# Editing a minibinder against a DUF4160 protein

A tryptophan on a helix is the landmark of this site on the target, a DUF4160 domain-containing protein from Bacteriovoracaceae. The site also includes hydrophobic helix residues, an acidic loop and a short turn between strands. The binder has 93 residues and meets the site mainly through its strands.

Target sequence: MPKLYEYKGLVIFFYSNEHEPIHVHAQYGDTEGKIEIVLLMGQIVGLKYERVTGRKSLNRSKRLQFEKLVKVLADEIVQSWINYFVLHKKIITKKIDLKL

Starting binder: MKMEFKVFKDSGKRIFAYALVTLDNGKRYVFLFNAVRTRGDRFSLVVQLFKLKDGDEVVPAQPSMVIDNIDRSKIVETAKEIARETIEKILAQ

Computed backbone of the complex, before any changes:
């Protein structure tokens, strides 16, 4: 499970067996959510939050933090996805200490 | 040119795949293919292109396209054709 970011108890990560278009996951304790990064015409045009089947949903505060993180980091997350799944490069986890 | 094509998921509702294309001059491109069933055995195929630059930099590129009403049995063939044709157009410039 490659971890991309850690932020105040949120862990942002990929599943190594990802089966869907570019998705990134976040967990906080026993809660989890995912965001699809939507591309159109070579641009990121949307972020779609979804619950993860069989997992408790992030509470509202953690969901908002997750959405803000992905919005800021979306280009980097897409790069990480390609590097990991297509180019088989390792992910180096970044600890985020930024105020959102 | 060399092409690596891999299917990540092949289910009744979705096929997700990529093509990694390496040109003779060392330039590399990634195609992502996301095919979703729309009706019966008909699928809609979304194609997204990325250019690989120096280091770990990956940038979205054109063309990006949606092809509708593809038979399930033709999706992989169509995806490979799109990748090949797109690269040939890039090389003709």
């Amino acid at each position: 499970m490659p971890k991309l970011y850690e932020y105040k108890g949120l862990v942002i990560f990929f599943y190594s067996n990802e089966h869907e278009p570019i998705h990134v996951h976040a967990q906080y304790g026993d809660t989890e959510g995912k965001i699809e990064i939507v591309l159109l015409m070579g641009q990121i045009v949307g972020l779609k939050y979804e619950r993860v089947t069989g997992r408790k949903s992030l509470n509202r505060s953690k969901r908002l933090q997750f959405e803000k993180l992905v919005k800021v980091l979306a280009d980097e997350i897409v790069q990480s996805w390609i590097n990991y799944f297509v180019l088989h490069k390792k992910i180096i986890t970044k600890k985020i200490d930024l105020k959102l | 040119m060399k092409m690596e094509f891999k299917v990540f998921k092949d289910s009744g509702k979705r096929i997700f795949a990529y093509a990694l294309v390496t040109l003779d001059n060392g330039k590399r491109y990634v195609f992502l293919f996301n095919a979703v069933r729309t009706r019966g055995d008909r699928f809609s195929l979304v194609v997204q292109l990325f250019k690989l630059k120096d280091g770990d930099e990956v940038v979205p590129a054109q063309p990006s396209m949606v092809i509708d009403n593809i038979d399930r049995s033709k999706i992989v063939e169509t995806a490979k054709e799109i990748a090949r044709e797109t690269i040939e157009k890039i090389l003709a410039q």

All structures and outcomes here come from comparing computed models, and none was measured. Each variant is built on the running best, initially the starting binder.

## Q48→N and M65→R

Were the binder to carry Q48→N and M65→R, how would it fare against the target? Likely better than the starting design.

On binder strand 4, Q48 rests against target L39. The shorter N48 keeps that contact and hydrogen-bonds to the target backbone at L39, M41 and G42. Binder R65 only grazes target M41, while binder R14 gains a salt bridge to target E36. The amide's fit to the turn is a plausible cause, although neither edit is tested alone. Both carry forward.

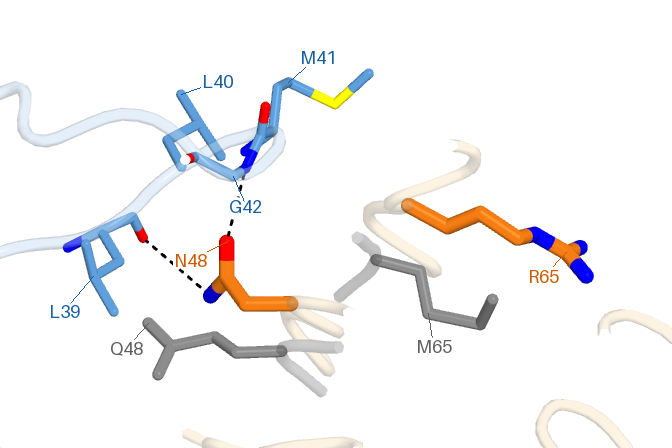
Q48→N and M65→R near target L39 to G42, with old side chains gray, new ones orange and target residues blue. Each close-up shows one of several predicted models, with close polar atoms joined by dashes; some don't hold up in repeat predictions, and the text doesn't count them.

## K9→Y and F16→W

Should the variant with K9→Y and F16→W be considered a downgrade? Yes, a large predicted downgrade.

On binder strand 1, Y9 lies against target H19, E20 and P21 but cannot replace lysine's salt bridge to E20. On strand 2, W16 keeps phenylalanine's contact with target P21 and loses E20. Lost charge, added bulk or both may be responsible. Neither edit is kept.

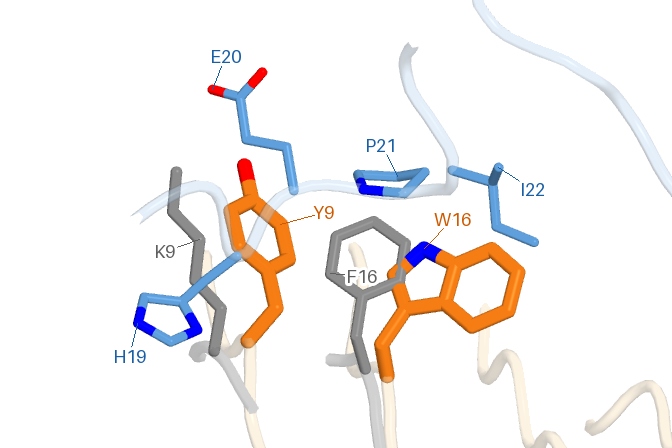
K9→Y and F16→W beside target H19, E20, P21 and I22.

## R14→Y

Is R14→Y positive, negative or null for affinity? Negative, the prediction says.

On binder strand 2, arginine's salt bridge to target E36 gives way to a hydrogen bond with target E20 and contact with P21. Binder N48 also loses its bond to target M41. A neutral ring seems a poor exchange for a positive charge beside these glutamates, so R14 stays.

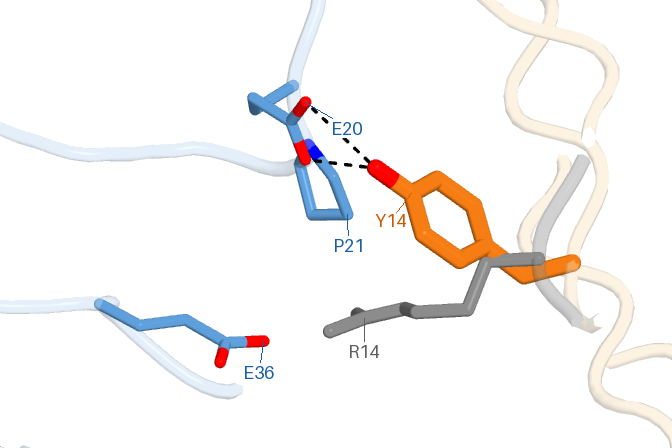
R14→Y with target E20, P21 and E36.

## V46→N

If you tried V46→N, what would you anticipate for binding? A predicted improvement.

On binder strand 4, valine hardly reaches target L39 and L40, whereas asparagine settles against L40. Binder N48 and V66 gain contact with target G42 and M41 respectively, though N48 loses its bond to M41 and binder P60 leaves G42. A closer overall fit around the turn may explain the gain. This variant becomes the running best.

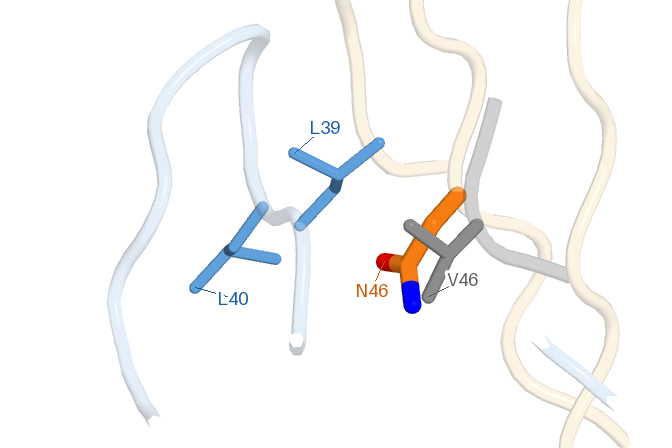
V46→N beside target L39 and L40.

## N34→D and V58→A

Do N34→D and V58→A make the association less stable? No, it is predicted to become more stable.

On binder strand 5, A58 retains the backbone hydrogen bond to target Q79 but gives up valine's packing against Q79 and I82. On strand 3, position 34 goes from no lasting contact to an acid near target E36, normally unfavorable. These local changes do not explain the gain. Shifts elsewhere might: binder E4 bonds to target H88, binder F8 reaches target F85, and binder N48 regains its bond to target M41. Both edits carry forward.

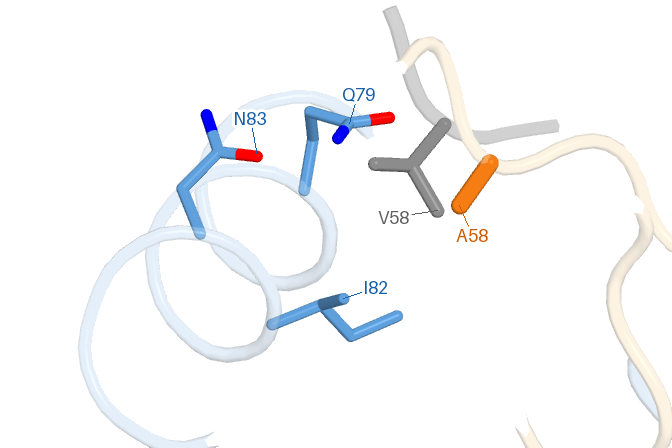
V58→A with target Q79, I82 and N83.

## N48→R and D56→G

How would a binder carrying N48→R and D56→G fare? Likely far worse than the running best.

Binder R48 still touches target L39 but loses asparagine's hydrogen bonds to the M41 and G42 backbone. On strand 5, G56 keeps a backbone bond to target Q79 while surrendering aspartate's salt bridge to K89 and contact with L87. Either loss could matter, and both edits are dropped.

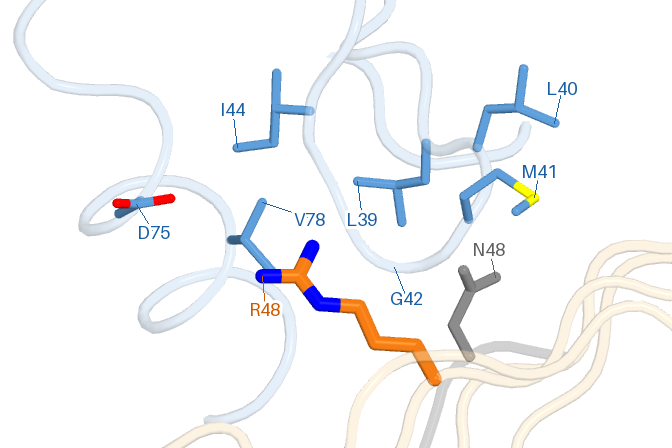
N48→R among target L39 to G42, I44, D75 and V78.

## E4→Q and F16→R

Does the variant with E4→Q and F16→R count as a downgrade? Yes, it is a computed step down.

Binder Q4 loses glutamate's hydrogen bond to target H88. Binder R16 forms salt bridges with target E20 and E36 and bonds to the P21 backbone, but lacks phenylalanine's contact with W81. The new polar contacts apparently fail to cover the losses, though the blame cannot be divided. The running best stands.

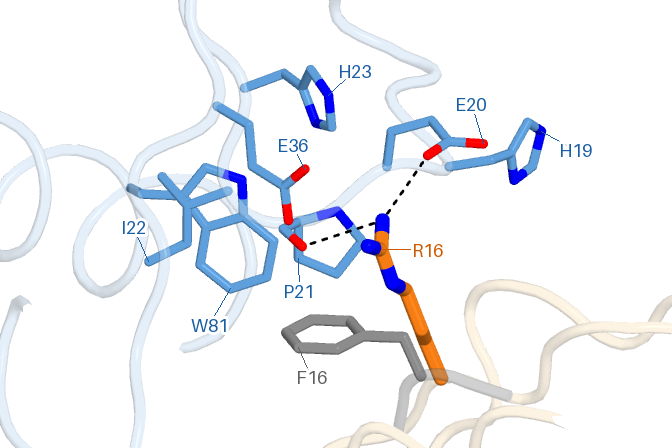
F16→R amid target H19 to H23, E36 and W81.

## F8→G and L91→E

Would you rate F8→G with L91→E positive, negative or null for affinity? Null, as modelled.

On binder strand 1, F8 touches target E18, H19, E20, W81 and F85, while glycine merely brushes H19. Binder Y18 gains a hydrogen bond to target H19 and contact with W81, perhaps compensating. Position 91, on the binder's helix, has no lasting target contact in either form. Neither edit is adopted.

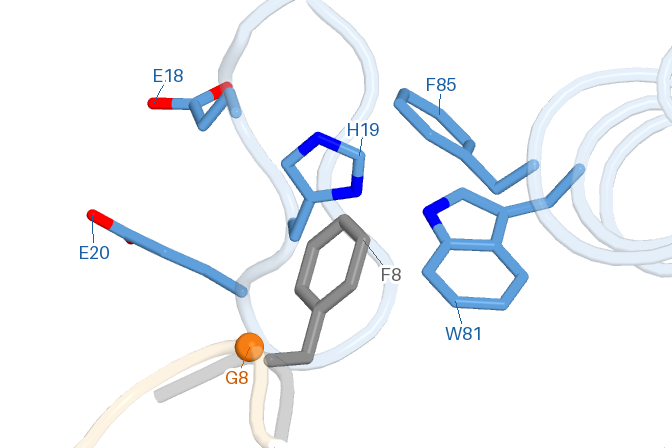
F8→G with target E18, H19, E20, W81 and F85.

## F8→G

What would you expect for binding from F8→G alone? Essentially no predicted change.

The ring's contacts vanish again, and binder Y18 again meets target W81. This suggests that L91→E was not masking a penalty: a side chain can touch much of the target and still be dispensable. The running best retains F8.

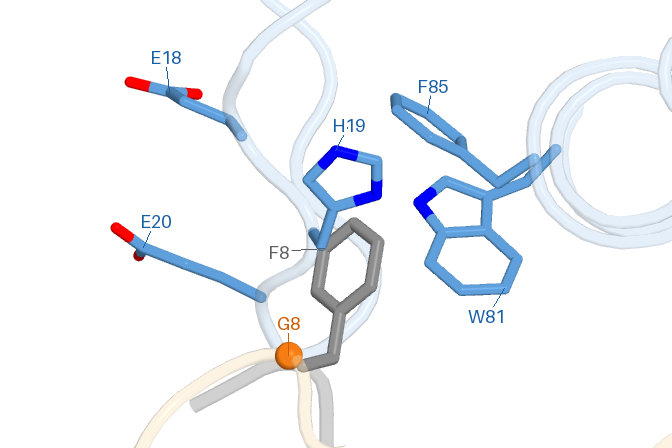
F8→G beside target E18 to E20, W81 and F85.

## N48→Y

Does N48→Y destabilize the association? Yes, the modelled association becomes far less stable.

Tyrosine touches target L39 and bonds to its backbone, but asparagine's bonds to M41 and G42 disappear. Binder F50 also loses target L39, and binder P60 loses target G42. This lone edit shows how sensitive position 48 is, probably because a large ring cannot fit the turn as a small amide does. N48 stays.

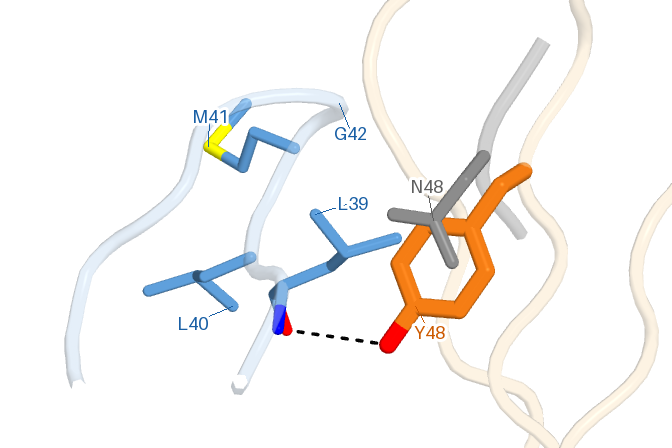
N48→Y at target L39, L40, M41 and G42.

## Y18→F and I82→A

Were the binder to carry Y18→F and I82→A, how would it compare? Likely on par with the running best.

On binder strand 2, F18 preserves the contact with target V86 and adds W81, so the hydroxyl appears unnecessary here. The binder's own position 82, on its helix, makes no lasting target contact before or after. Neither edit carries forward.

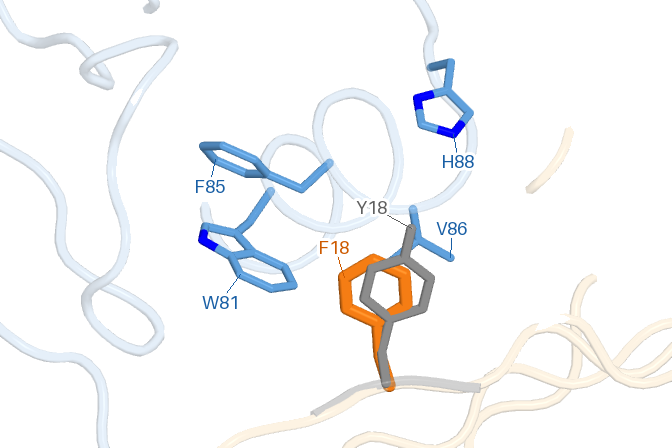
Y18→F near target W81, F85, V86 and H88.

## F16→L and F50→M

Should F16→L with F50→M be considered a downgrade? Yes, and the predicted drop is large.

Binder L16 touches target E20 and P21 but no longer W81. On strand 4, F50 sits against target L39 and I82, which methionine only skims. Broad, rigid rings may fill these hydrophobic surfaces better than aliphatic chains, although each edit's share is unknown. Both phenylalanines stay.

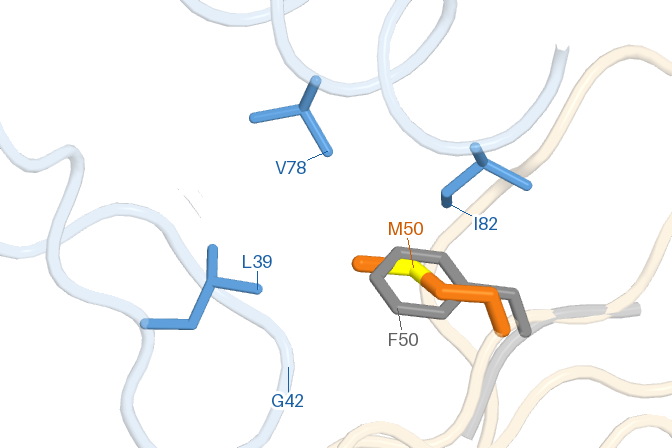
F50→M among target L39, G42, V78 and I82.

## F8→G and S44→R

Is F8→G with S44→R positive, negative or null for affinity? Most likely null, by the prediction.

As before, the ring's contacts go, and binder Y18 picks up target H19 and W81. At position 44 on binder strand 4, neither serine nor arginine engages the target, so the added charge finds no partner there. The running best is unchanged.

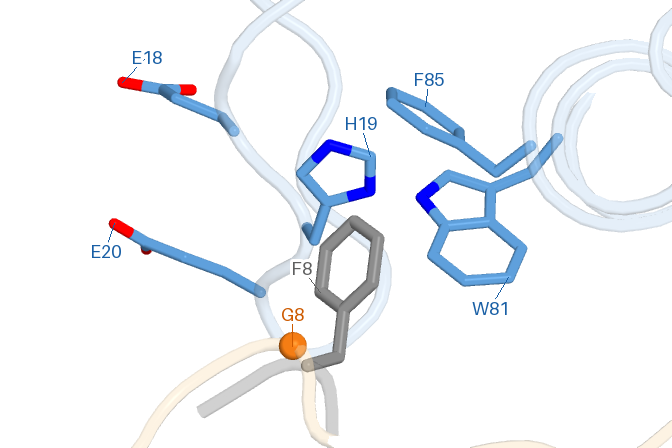
F8→G facing target E18, H19, E20, W81 and F85.

## K9→R

If you tried K9→R, what would happen to binding? Essentially no change is expected.

Both side chains lie against target H19 and E20 and form a salt bridge with E20. Either long, positive residue seems to suit this acidic loop. Binder K9 remains.

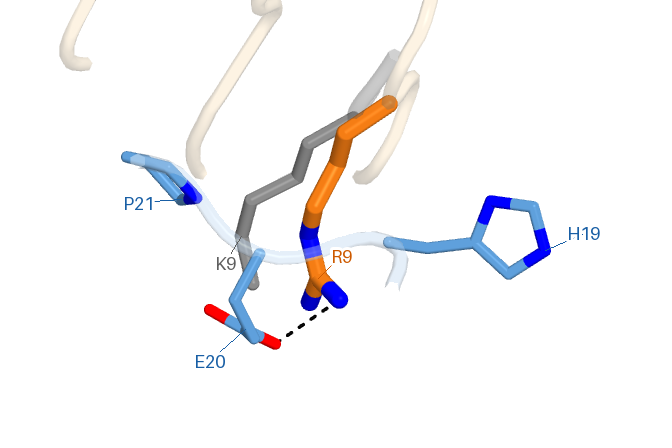
K9→R beside target H19, E20 and P21.

## N48→Y and E57→D

Do N48→Y and E57→D make the association less stable? Yes, much less stable in the model.

Binder Y48 again keeps target L39 while losing the bonds to M41 and G42. On strand 5, either acid at position 57 only grazes target Q79. Since N48→Y alone also causes a large drop, it is the probable cause. Both edits are discarded.

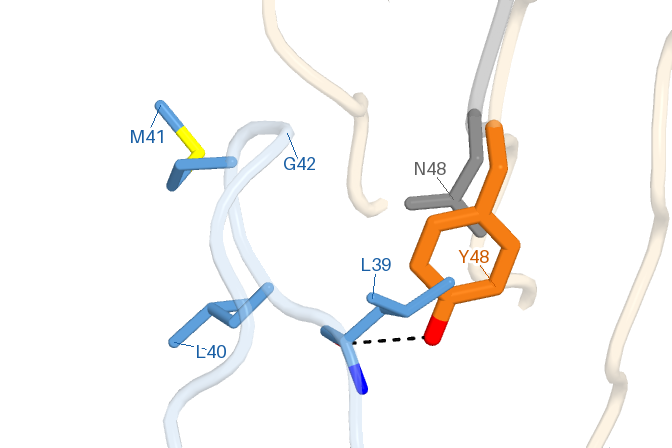
N48→Y alongside target L39 to G42.

## F8→T and R65→Y

With F8→T and R65→Y, how would the binder fare? Likely level with the running best.

Binder T8 trades the ring's broad contact for a faint touch on target H19, consistent with the tolerance of glycine there. On strand 6, Y65 brushes target M41 just as arginine does. Neither edit is kept.

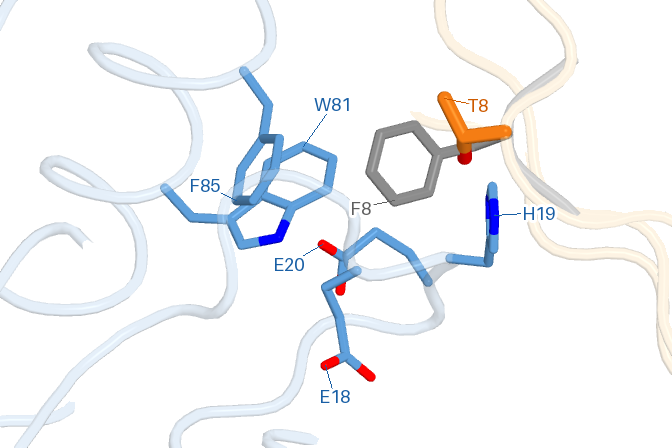
F8→T with target E18, H19, E20, W81 and F85.

## What the target wants from a binder

The overall best design carries N34→D, V46→N, Q48→N, V58→A and M65→R. It is predicted to be far better than the start, and its interface is modelled with confidence.

Final binder: MKMEFKVFKDSGKRIFAYALVTLDNGKRYVFLFDAVRTRGDRFSLNVNLFKLKDGDEAVPAQPSRVIDNIDRSKIVETAKEIARETIEKILAQ

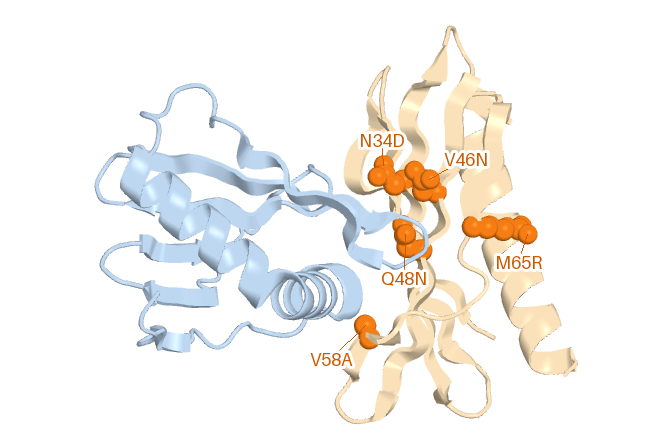
The final complex, with the target pale blue, the binder pale orange and side chains that differ from the start as orange spheres.

At the target's L39 to G42 turn, the predictions favor small amides: binder N48 to bond with the backbone and N46 to rest against L40. Near target E20 and E36, they favor positive side chains, lysine or arginine at binder position 9 and arginine at 14.

They also appear to favor binder F16 against target P21 and W81, and binder F50 against target L39 and I82, though that evidence comes from paired edits. The same caution applies to binder D56, which pairs with target K89. Binder L20, V30 and L52 cover the target's hydrophobic helix but are untested.

Binder position 8 tolerates small residues, and 18 accepts phenylalanine for tyrosine. The changes to avoid are bulk at 48, loss of the positive charges facing the glutamates, and replacement of the phenylalanines at 16 and 50.